Client: A tyrosine stands out on a strand of my target, a DUF1828 domain-containing protein from the Bacteroidota/Chlorobiota group, and my nanobody is modelled against it.

The target is: MKSKASWVELYRNKKGVIYQCENTHKFIVEFGGTTTFFTFQQFKDFGRVIAQINLNVMLERIERAFDVEIIYLPQNDQIYQLEVCEVYYLKDLLAGAKAFLELNSLLHELAISAFETENCSIA

The starting nanobody is: QVQLQESGGGLVQAGGSLRLSCAASGSSLIRLNMGWYRQAPGKEREQVAGILINGRTGYADSVKGRFTISRDNDTVYLQMNSLKPEDTAVYYCAAKYYDVSRGGRRYDYWGQGTQVTVSS

Structure prediction before any mutation:
Amino acid sequence: MKSKASWVELYRNKKGVIYQCENTHKFIVEFGGTTTFFTFQQFKDFGRVIAQINLNVMLERIERAFDVEIIYLPQNDQIYQLEVCEVYYLKDLLAGAKAFLELNSLLHELAISAFETENCSIA
Amino acid sequence: QVQLQESGGGLVQAGGSLRLSCAASGSSLIRLNMGWYRQAPGKEREQVAGILINGRTGYADSVKGRFTISRDNDTVYLQMNSLKPEDTAVYYCAAKYYDVSRGGRRYDYWGQGTQVTVSS
Repeated sequence: MKSKASWVELYRNKKGVIYQCENTHKFIVEFGGTTTFFTFQQFKDFGRVIAQINLNVMLERIERAFDVEIIYLPQNDQIYQLEVCEVYYLKDLLAGAKAFLELNSLLHELAISAFETENCSIA
Repeated sequence: QVQLQESGGGLVQAGGSLRLSCAASGSSLIRLNMGWYRQAPGKEREQVAGILINGRTGYADSVKGRFTISRDNDTVYLQMNSLKPEDTAVYYCAAKYYDVSRGGRRYDYWGQGTQVTVSS
């Protein structure tokens, strides 16, 4: 992990890390060797899509172990190709970042209302 | 607009071979999660093969060892060998993905299908 002077780490797990830039307030997601920069609205929309992916449905495709979810981010010119394990860790990463933001932002809690309940990352 | 077009279907004797093609236009996303599906009359559509961008492939048990999926640029192929009457169906290629822009909708793109008929 190299120095990123204006980036505050929100949450990290085995597969990635999420930062927020102090200067621009943009979110930075490093996951699976990919780095994606999000505005607040883009980050909120990304989190919503990842949260709605049903892991049980993916696991029921066990004979088709190569089935993946393709997540297209046209405004970021990015494509995520996610296997079940990657979806699991990405859900965890986003949930952890949301919990960190909620703990550190009493006055701005309403502006971050798209994030659900505070949960510790105990995968 | 994303478009998929199948070709290569037809009538073949049991034990014979056919090669299906699926030409993709409009978006390179189609190549990332392409698959072949089939639907026999009165049955649900089922996936028979899939191919990932890294070249990994997967097959339904009913076709393993007989069918081979491959890709060349914007075209995905299904080589079907040792065909059986049970393989008679309309074969479709498809691409499926989520688009985070506009509310995170799931998109399923399908070709129009190509008929494969295997006679005994």

Consultant: That is target Y72, numbering each chain sequentially rather than by an antibody scheme. The binder's CDR3 pairs with the backbone there and at target I70. All structures and binding changes here come from a computer model assessing predicted interfaces, not from measurement. Each design is compared with the best so far, the reference.

Client: Binder I53, in CDR2, only grazes target Q81. If we make I53D, do we lose affinity?

Consultant: No, we are predicted to gain it, and this becomes the reference. Aspartate also just grazes Q81, so contacts don't explain the gain. A polar group may suit a position that buries so little against the target.

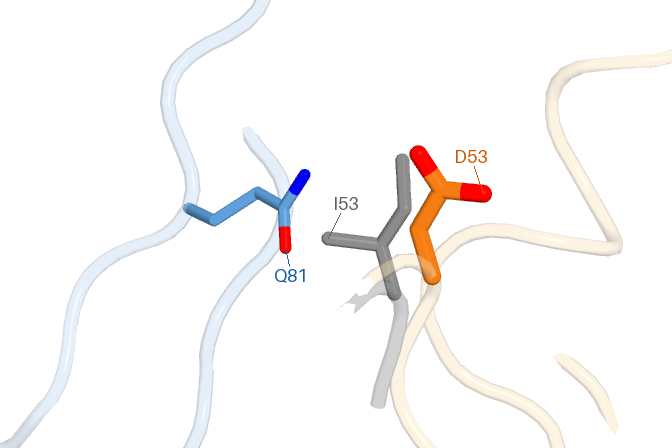
I53D beside target Q81, with the old side chain gray, the new one orange and target residues blue. These views use one predicted model apiece and draw its polar contacts as dashes; the text counts only contacts that most of the models share.

Client: Binder Y98, in CDR3, lies against target V49, I53 and I71, with backbone hydrogen bonds to I70 and Y72. Tell me what Y98F does to affinity.

Consultant: It leaves predicted affinity about unchanged, so the reference stands. Phenylalanine keeps those contacts and bonds, suggesting that this hydrophobic patch has little use for the hydroxyl.

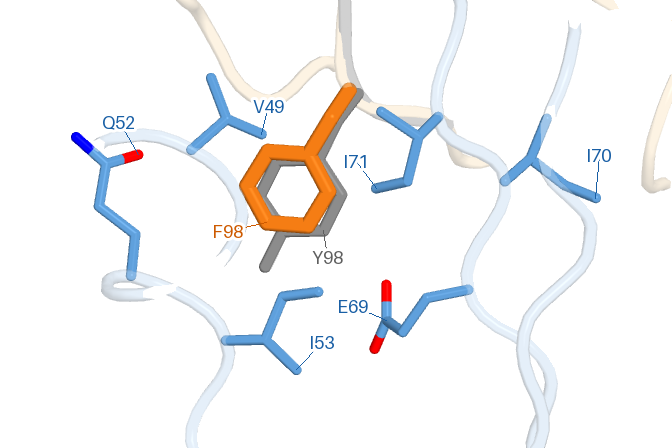
Y98F with target V49, Q52, I53, E69, I70 and I71.

Client: Binder V100, in CDR3, nestles among target D45, F46, V49 and L73, and its backbone bonds to Y72. After V100E, does the binder bind more or less avidly?

Consultant: Far less avidly, the model suggests, so valine stays. No reliable bound arrangement emerges. Burying a carboxylate among hydrophobic side chains, near acidic D45, is probably costly.

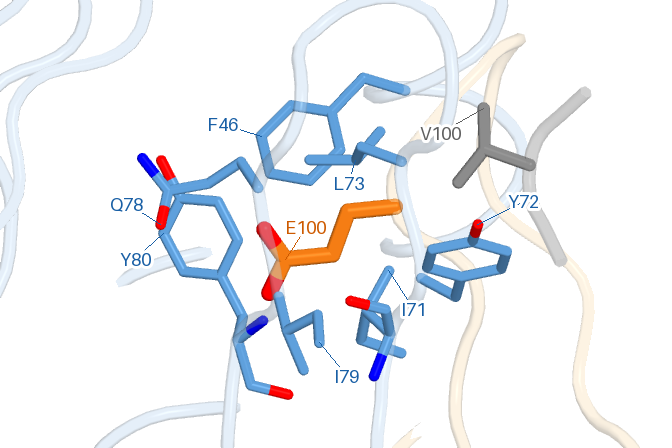
V100E laid onto the earlier design's pose, near target F46, I71, Y72 and L73.

Client: Binder Y59, at the end of CDR2, brushes target E63. What verdict would you give Y59G?

Consultant: Neutral; predicted binding is roughly flat, and the swap isn't kept. Glycine makes only faint contact with target R64, A65 and F66. The ring apparently contributes little at this edge.

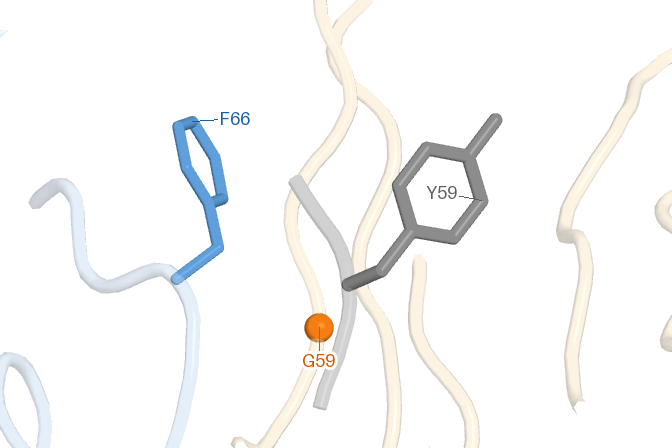
Y59G beside target F66.

Client: Binder Y97, in CDR3, rests on target I70 and Y72. Relative to the reference, is Y97R a tighter or a looser binder?

Consultant: Much looser, by prediction, and we keep tyrosine. The model cannot place this variant with confidence. A flexible, charged chain is presumably a poor substitute for a ring covering hydrophobic surface.

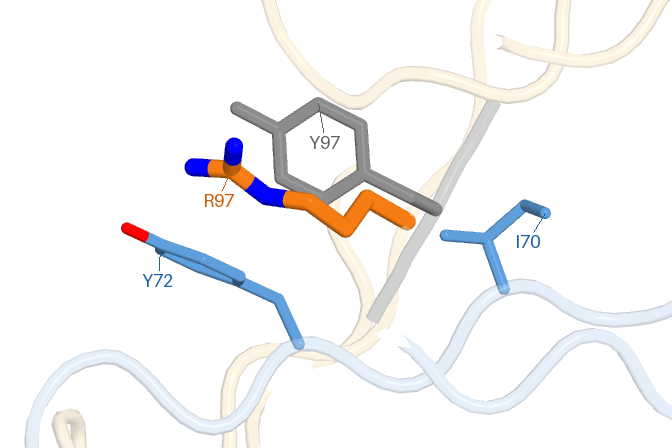
Y97R with target I70 and Y72.

Client: Back to binder V100, in its pocket by target F46, V49 and L73. Would V100D leave the binder binding any differently?

Consultant: Yes, far more weakly in the model, again without a trustworthy pose, so it is dropped. Aspartate is close to valine in size, so together with glutamate it points to charge more than length as the trouble.

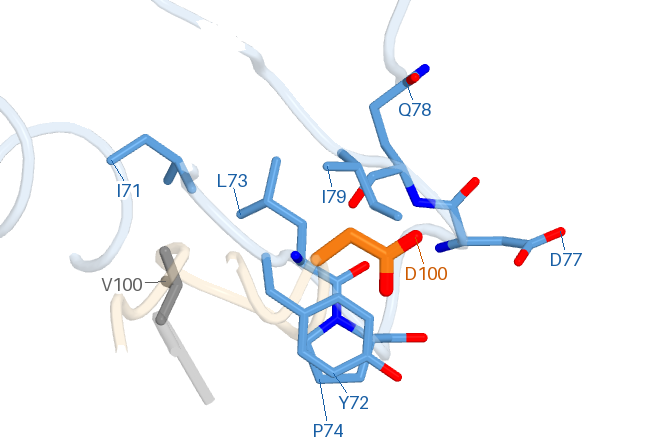
V100D laid onto the earlier design's pose, near target I71, Y72, L73 and P74.

Client: If we make Y97Q, replacing the binder ring that covers target I70 and Y72, do we lose affinity?

Consultant: Yes, predicted affinity falls sharply, and the reference holds. The bound arrangement is again uncertain. Glutamine is neutral, so arginine's charge is unlikely to be the whole story; both lack the aromatic face.

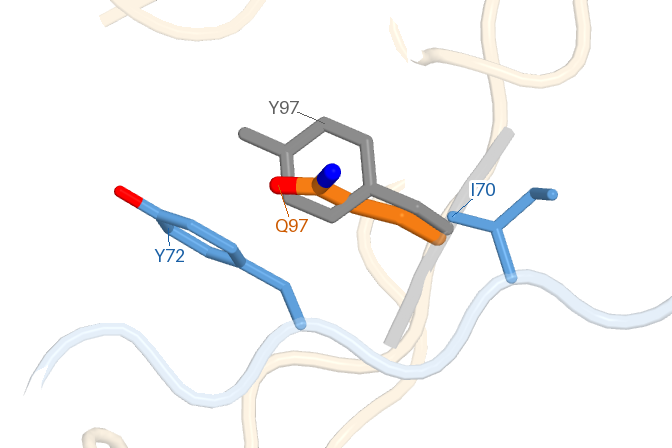
Y97Q with target I70 and Y72.

Client: Binder N33, in CDR1, touches target I70. Tell me what N33I does to affinity.

Consultant: It raises computed affinity, and joins I53D in the reference. Isoleucine reaches both I70 and I79 of the target, although binder L32 loses its contact with I70. A hydrocarbon side chain plausibly suits those isoleucines better than an amide does.

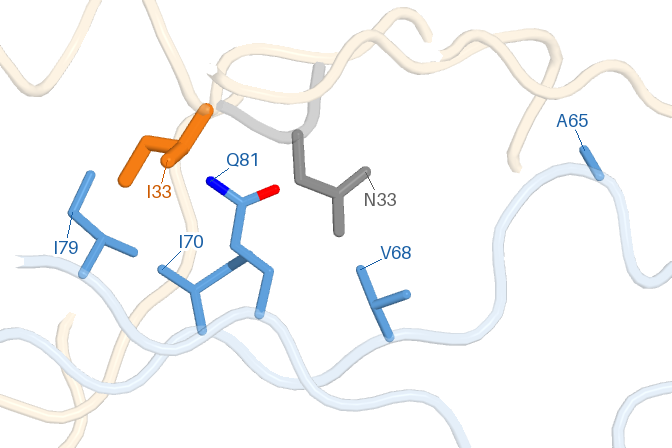
N33I with target A65, V68, I70, I79 and Q81.

Client: Binder M34, also in CDR1, has no lasting contact with the target. After M34S, is binding more or less avid?

Consultant: Much more avid, the prediction says, so the reference now carries I53D/N33I/M34S. Serine only skims target I70, but binder R31 gains a backbone hydrogen bond to target Q81, and binder L32 gains contact with I79. The effect looks indirect: position 34 usually faces the nanobody's core, so changing it may let CDR1 settle differently.

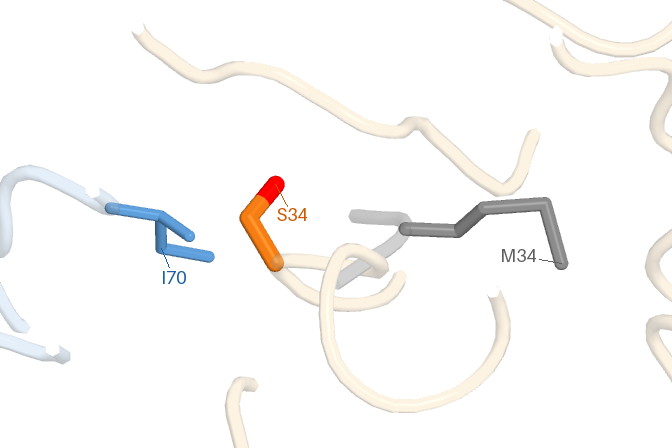
M34S near target I70.

Client: Binder L32, in CDR1, leans on target Y72 and I79. What verdict would you give L32G?

Consultant: Strongly unfavourable; predicted binding drops a long way, and leucine stays. Glycine merely brushes target I70, and a new contact between binder D99 and target P74 doesn't compensate. The swap likely uncovers hydrophobic surface and may loosen the loop.

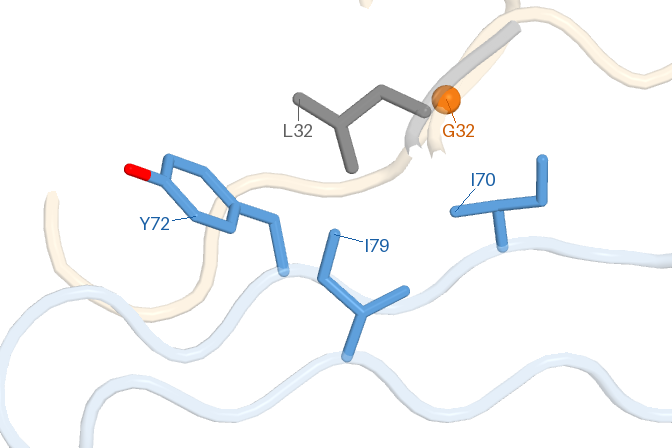
L32G with target I70, Y72 and I79.

Client: Binder S101, in CDR3, sits against target P74 and Q75. Is S101L tighter or looser than the reference?

Consultant: Looser, as modelled, so it isn't adopted. Leucine touches the same residues, and binder R31 gains a salt bridge to target D77. However, target Q81 loses its hydrogen bond with R31 and its packing against binder D53. The extra bulk may shift the whole binder a little.

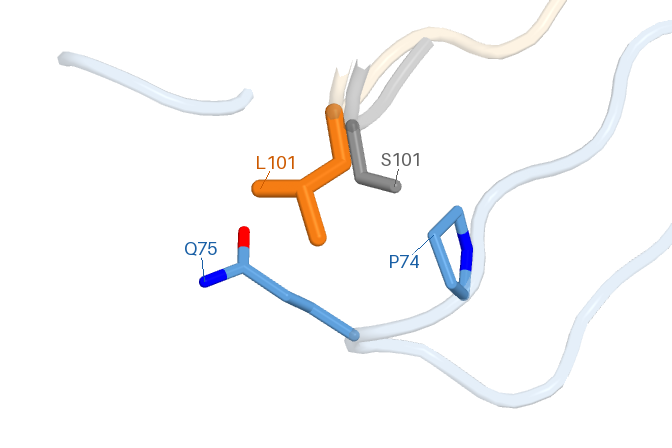
S101L with target P74 and Q75.

Client: Binder D53 now presses against target Q81 and makes a backbone hydrogen bond with it. Would D53S change binding?

Consultant: Yes, binding is predicted to weaken, and aspartate remains. Serine forms a hydrogen bond to Q81, but the packing and the backbone bond are gone. Being polar is apparently not enough here.

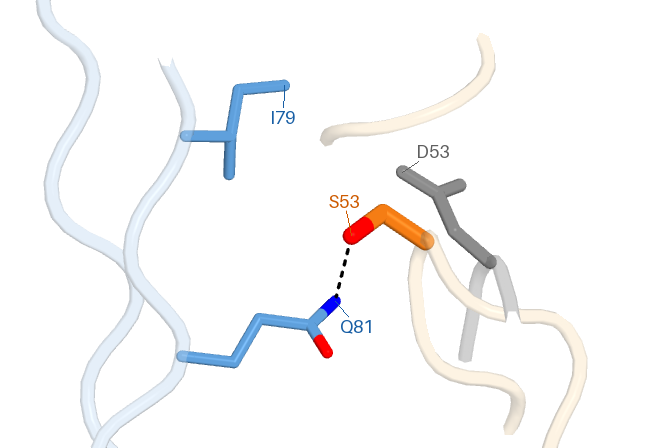
D53S near target I79 and Q81, with the old binder laid onto the new pose.

Client: Binder Y97 still lies on target I70 and Y72. If we make Y97R in the present reference, do we lose affinity?

Consultant: Yes, computed affinity falls steeply, so tyrosine stays. This time there is a pose, with arginine touching both residues, while binder R31 loses its bond to target Q81. Reaching the same neighbours seems no replacement for meeting them with a ring.

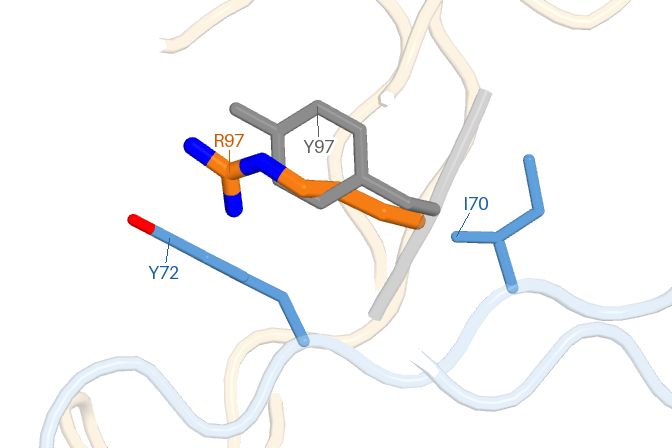
Y97R in the updated reference, with target I70 and Y72.

Client: Binder G50, at the start of CDR2, is in faint contact with target F66. Tell me what G50Y does to affinity.

Consultant: It leaves modelled affinity about where it was, and isn't kept. Tyrosine lies against target F66, V68 and E83, hydrogen bonding to E83 and the F66 backbone. Binder D53 gains a hydrogen bond to target Q81 and binder R56 a salt bridge to target E86, while binder Y98 loses touch with target E69. The contacts don't explain the flat result; perhaps stripping water from polar groups offsets the gains.

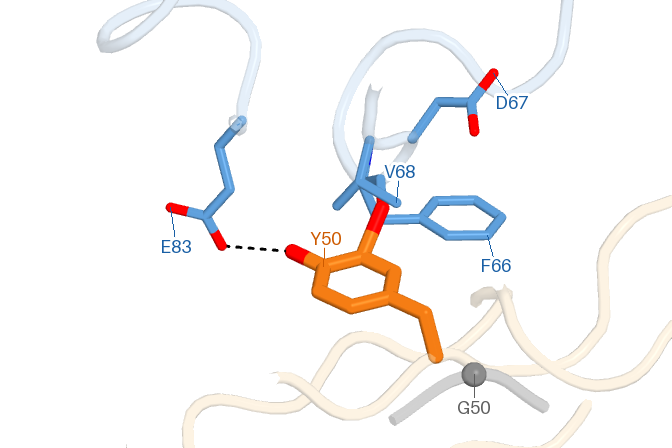
G50Y with target F66, D67, V68 and E83.

Client: Binder V100 still contacts target D45, F46, V49 and L73. After V100Y, is binding more or less avid?

Consultant: Less avid, it seems from the prediction, so valine is retained. Tyrosine keeps the backbone bond to target Y72 and adds a hydrogen bond to N76, but loses F46, and binder S101 loses target Q75. The ring is probably too large to seat as valine does.

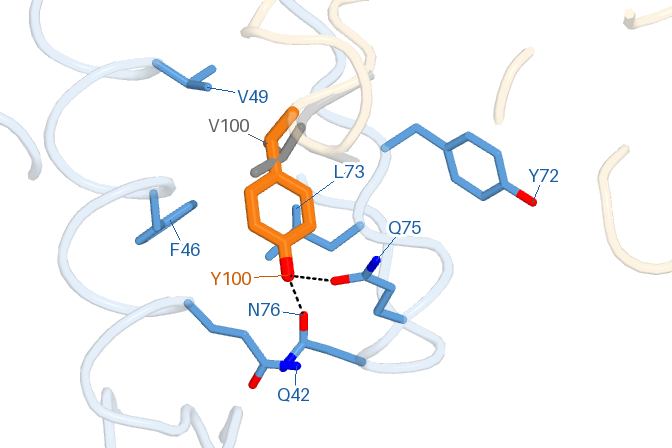
V100Y with target Q42, F46, V49, Y72, L73, Q75 and N76.

Client: What verdict would you give D53I, restoring the binder's original residue where aspartate packs and bonds against target Q81?

Consultant: Unfavourable; predicted binding goes down, and aspartate stays. Isoleucine touches target I79 and Q81 and keeps the backbone bond, but binder R31 loses its own bond to Q81. Aspartate, favoured over both isoleucine and serine, may help organise the loops around that glutamine.

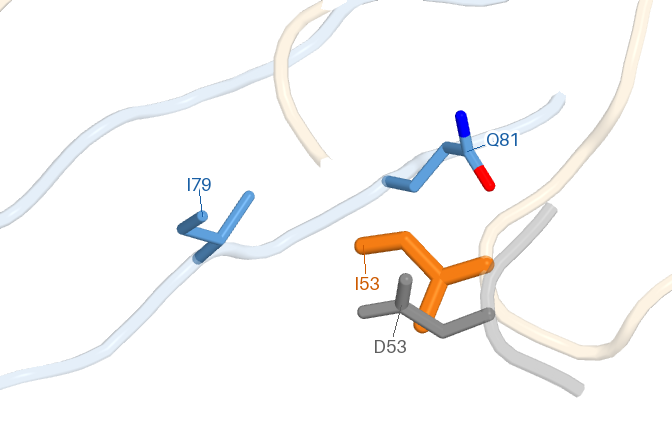
D53I with target I79 and Q81.

Client: Binder S34 just skims target I70. Is S34I tighter or looser than the reference?

Consultant: Neither; predicted affinity roughly matches, so serine stays. Isoleucine contacts target V68. Since such different side chains do equally well, the earlier gain probably owes more to removing methionine than to adding serine.

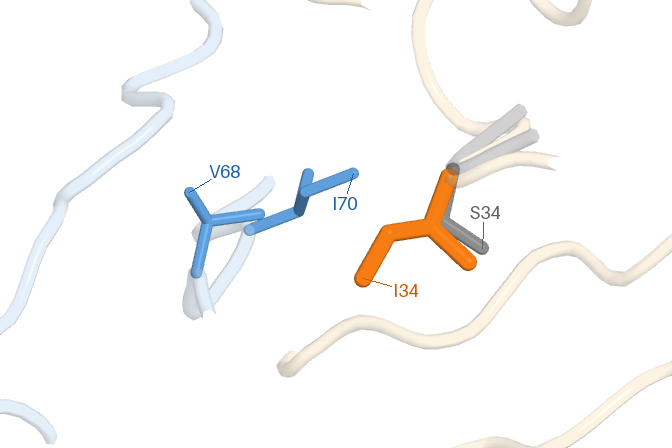
S34I with target V68 and I70.

Client: Which design comes out best overall?

Consultant: I53D/N33I/M34S, which has a confidently modelled interface and is predicted to bind far better than the start.

Its sequence is: QVQLQESGGGLVQAGGSLRLSCAASGSSLIRLISGWYRQAPGKEREQVAGILDNGRTGYADSVKGRFTISRDNDTVYLQMNSLKPEDTAVYYCAAKYYDVSRGGRRYDYWGQGTQVTVSS

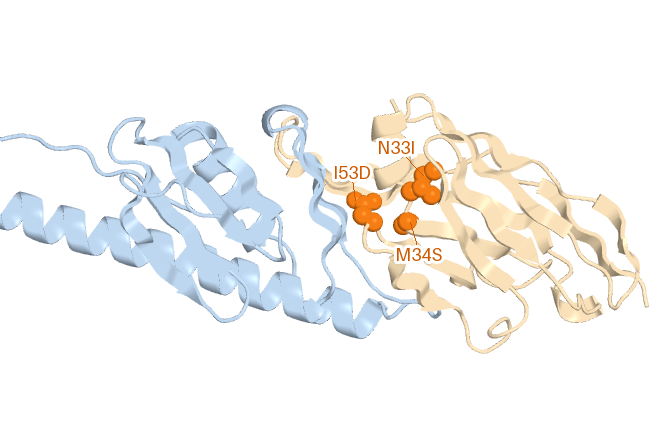
The whole final complex, with the target pale blue, the binder pale orange and the changed side chains as orange spheres.

Client: So what does this target want from a binder?

Consultant: The predictions favour hydrophobic cover around target I70, Y72 and I79, from tyrosine at binder 97 and leucine at 32. Across that strand, binder 98 and 100 supply backbone hydrogen bonds. Position 98 takes tyrosine or phenylalanine, while 100 favours compact, nonpolar valine against target F46, V49 and L73. Small serine suits 101.

Around target Q81, they favour aspartate at binder 53 and preserving the backbone bond from binder R31. Isoleucine is preferred to asparagine at 33, although its direct contacts don't persist in the final model, and serine or isoleucine to methionine at 34. Binder R56, K96 and R106 form salt bridges with target E83, E63 and E69 respectively, but no swap tests their worth.

The predictions argue against acids or a large ring at binder 100, arginine or glutamine at 97, glycine at 32 and leucine at 101. Adding a ring at 50 or removing one at 59 changes little, so more contacts alone need not mean better predicted binding.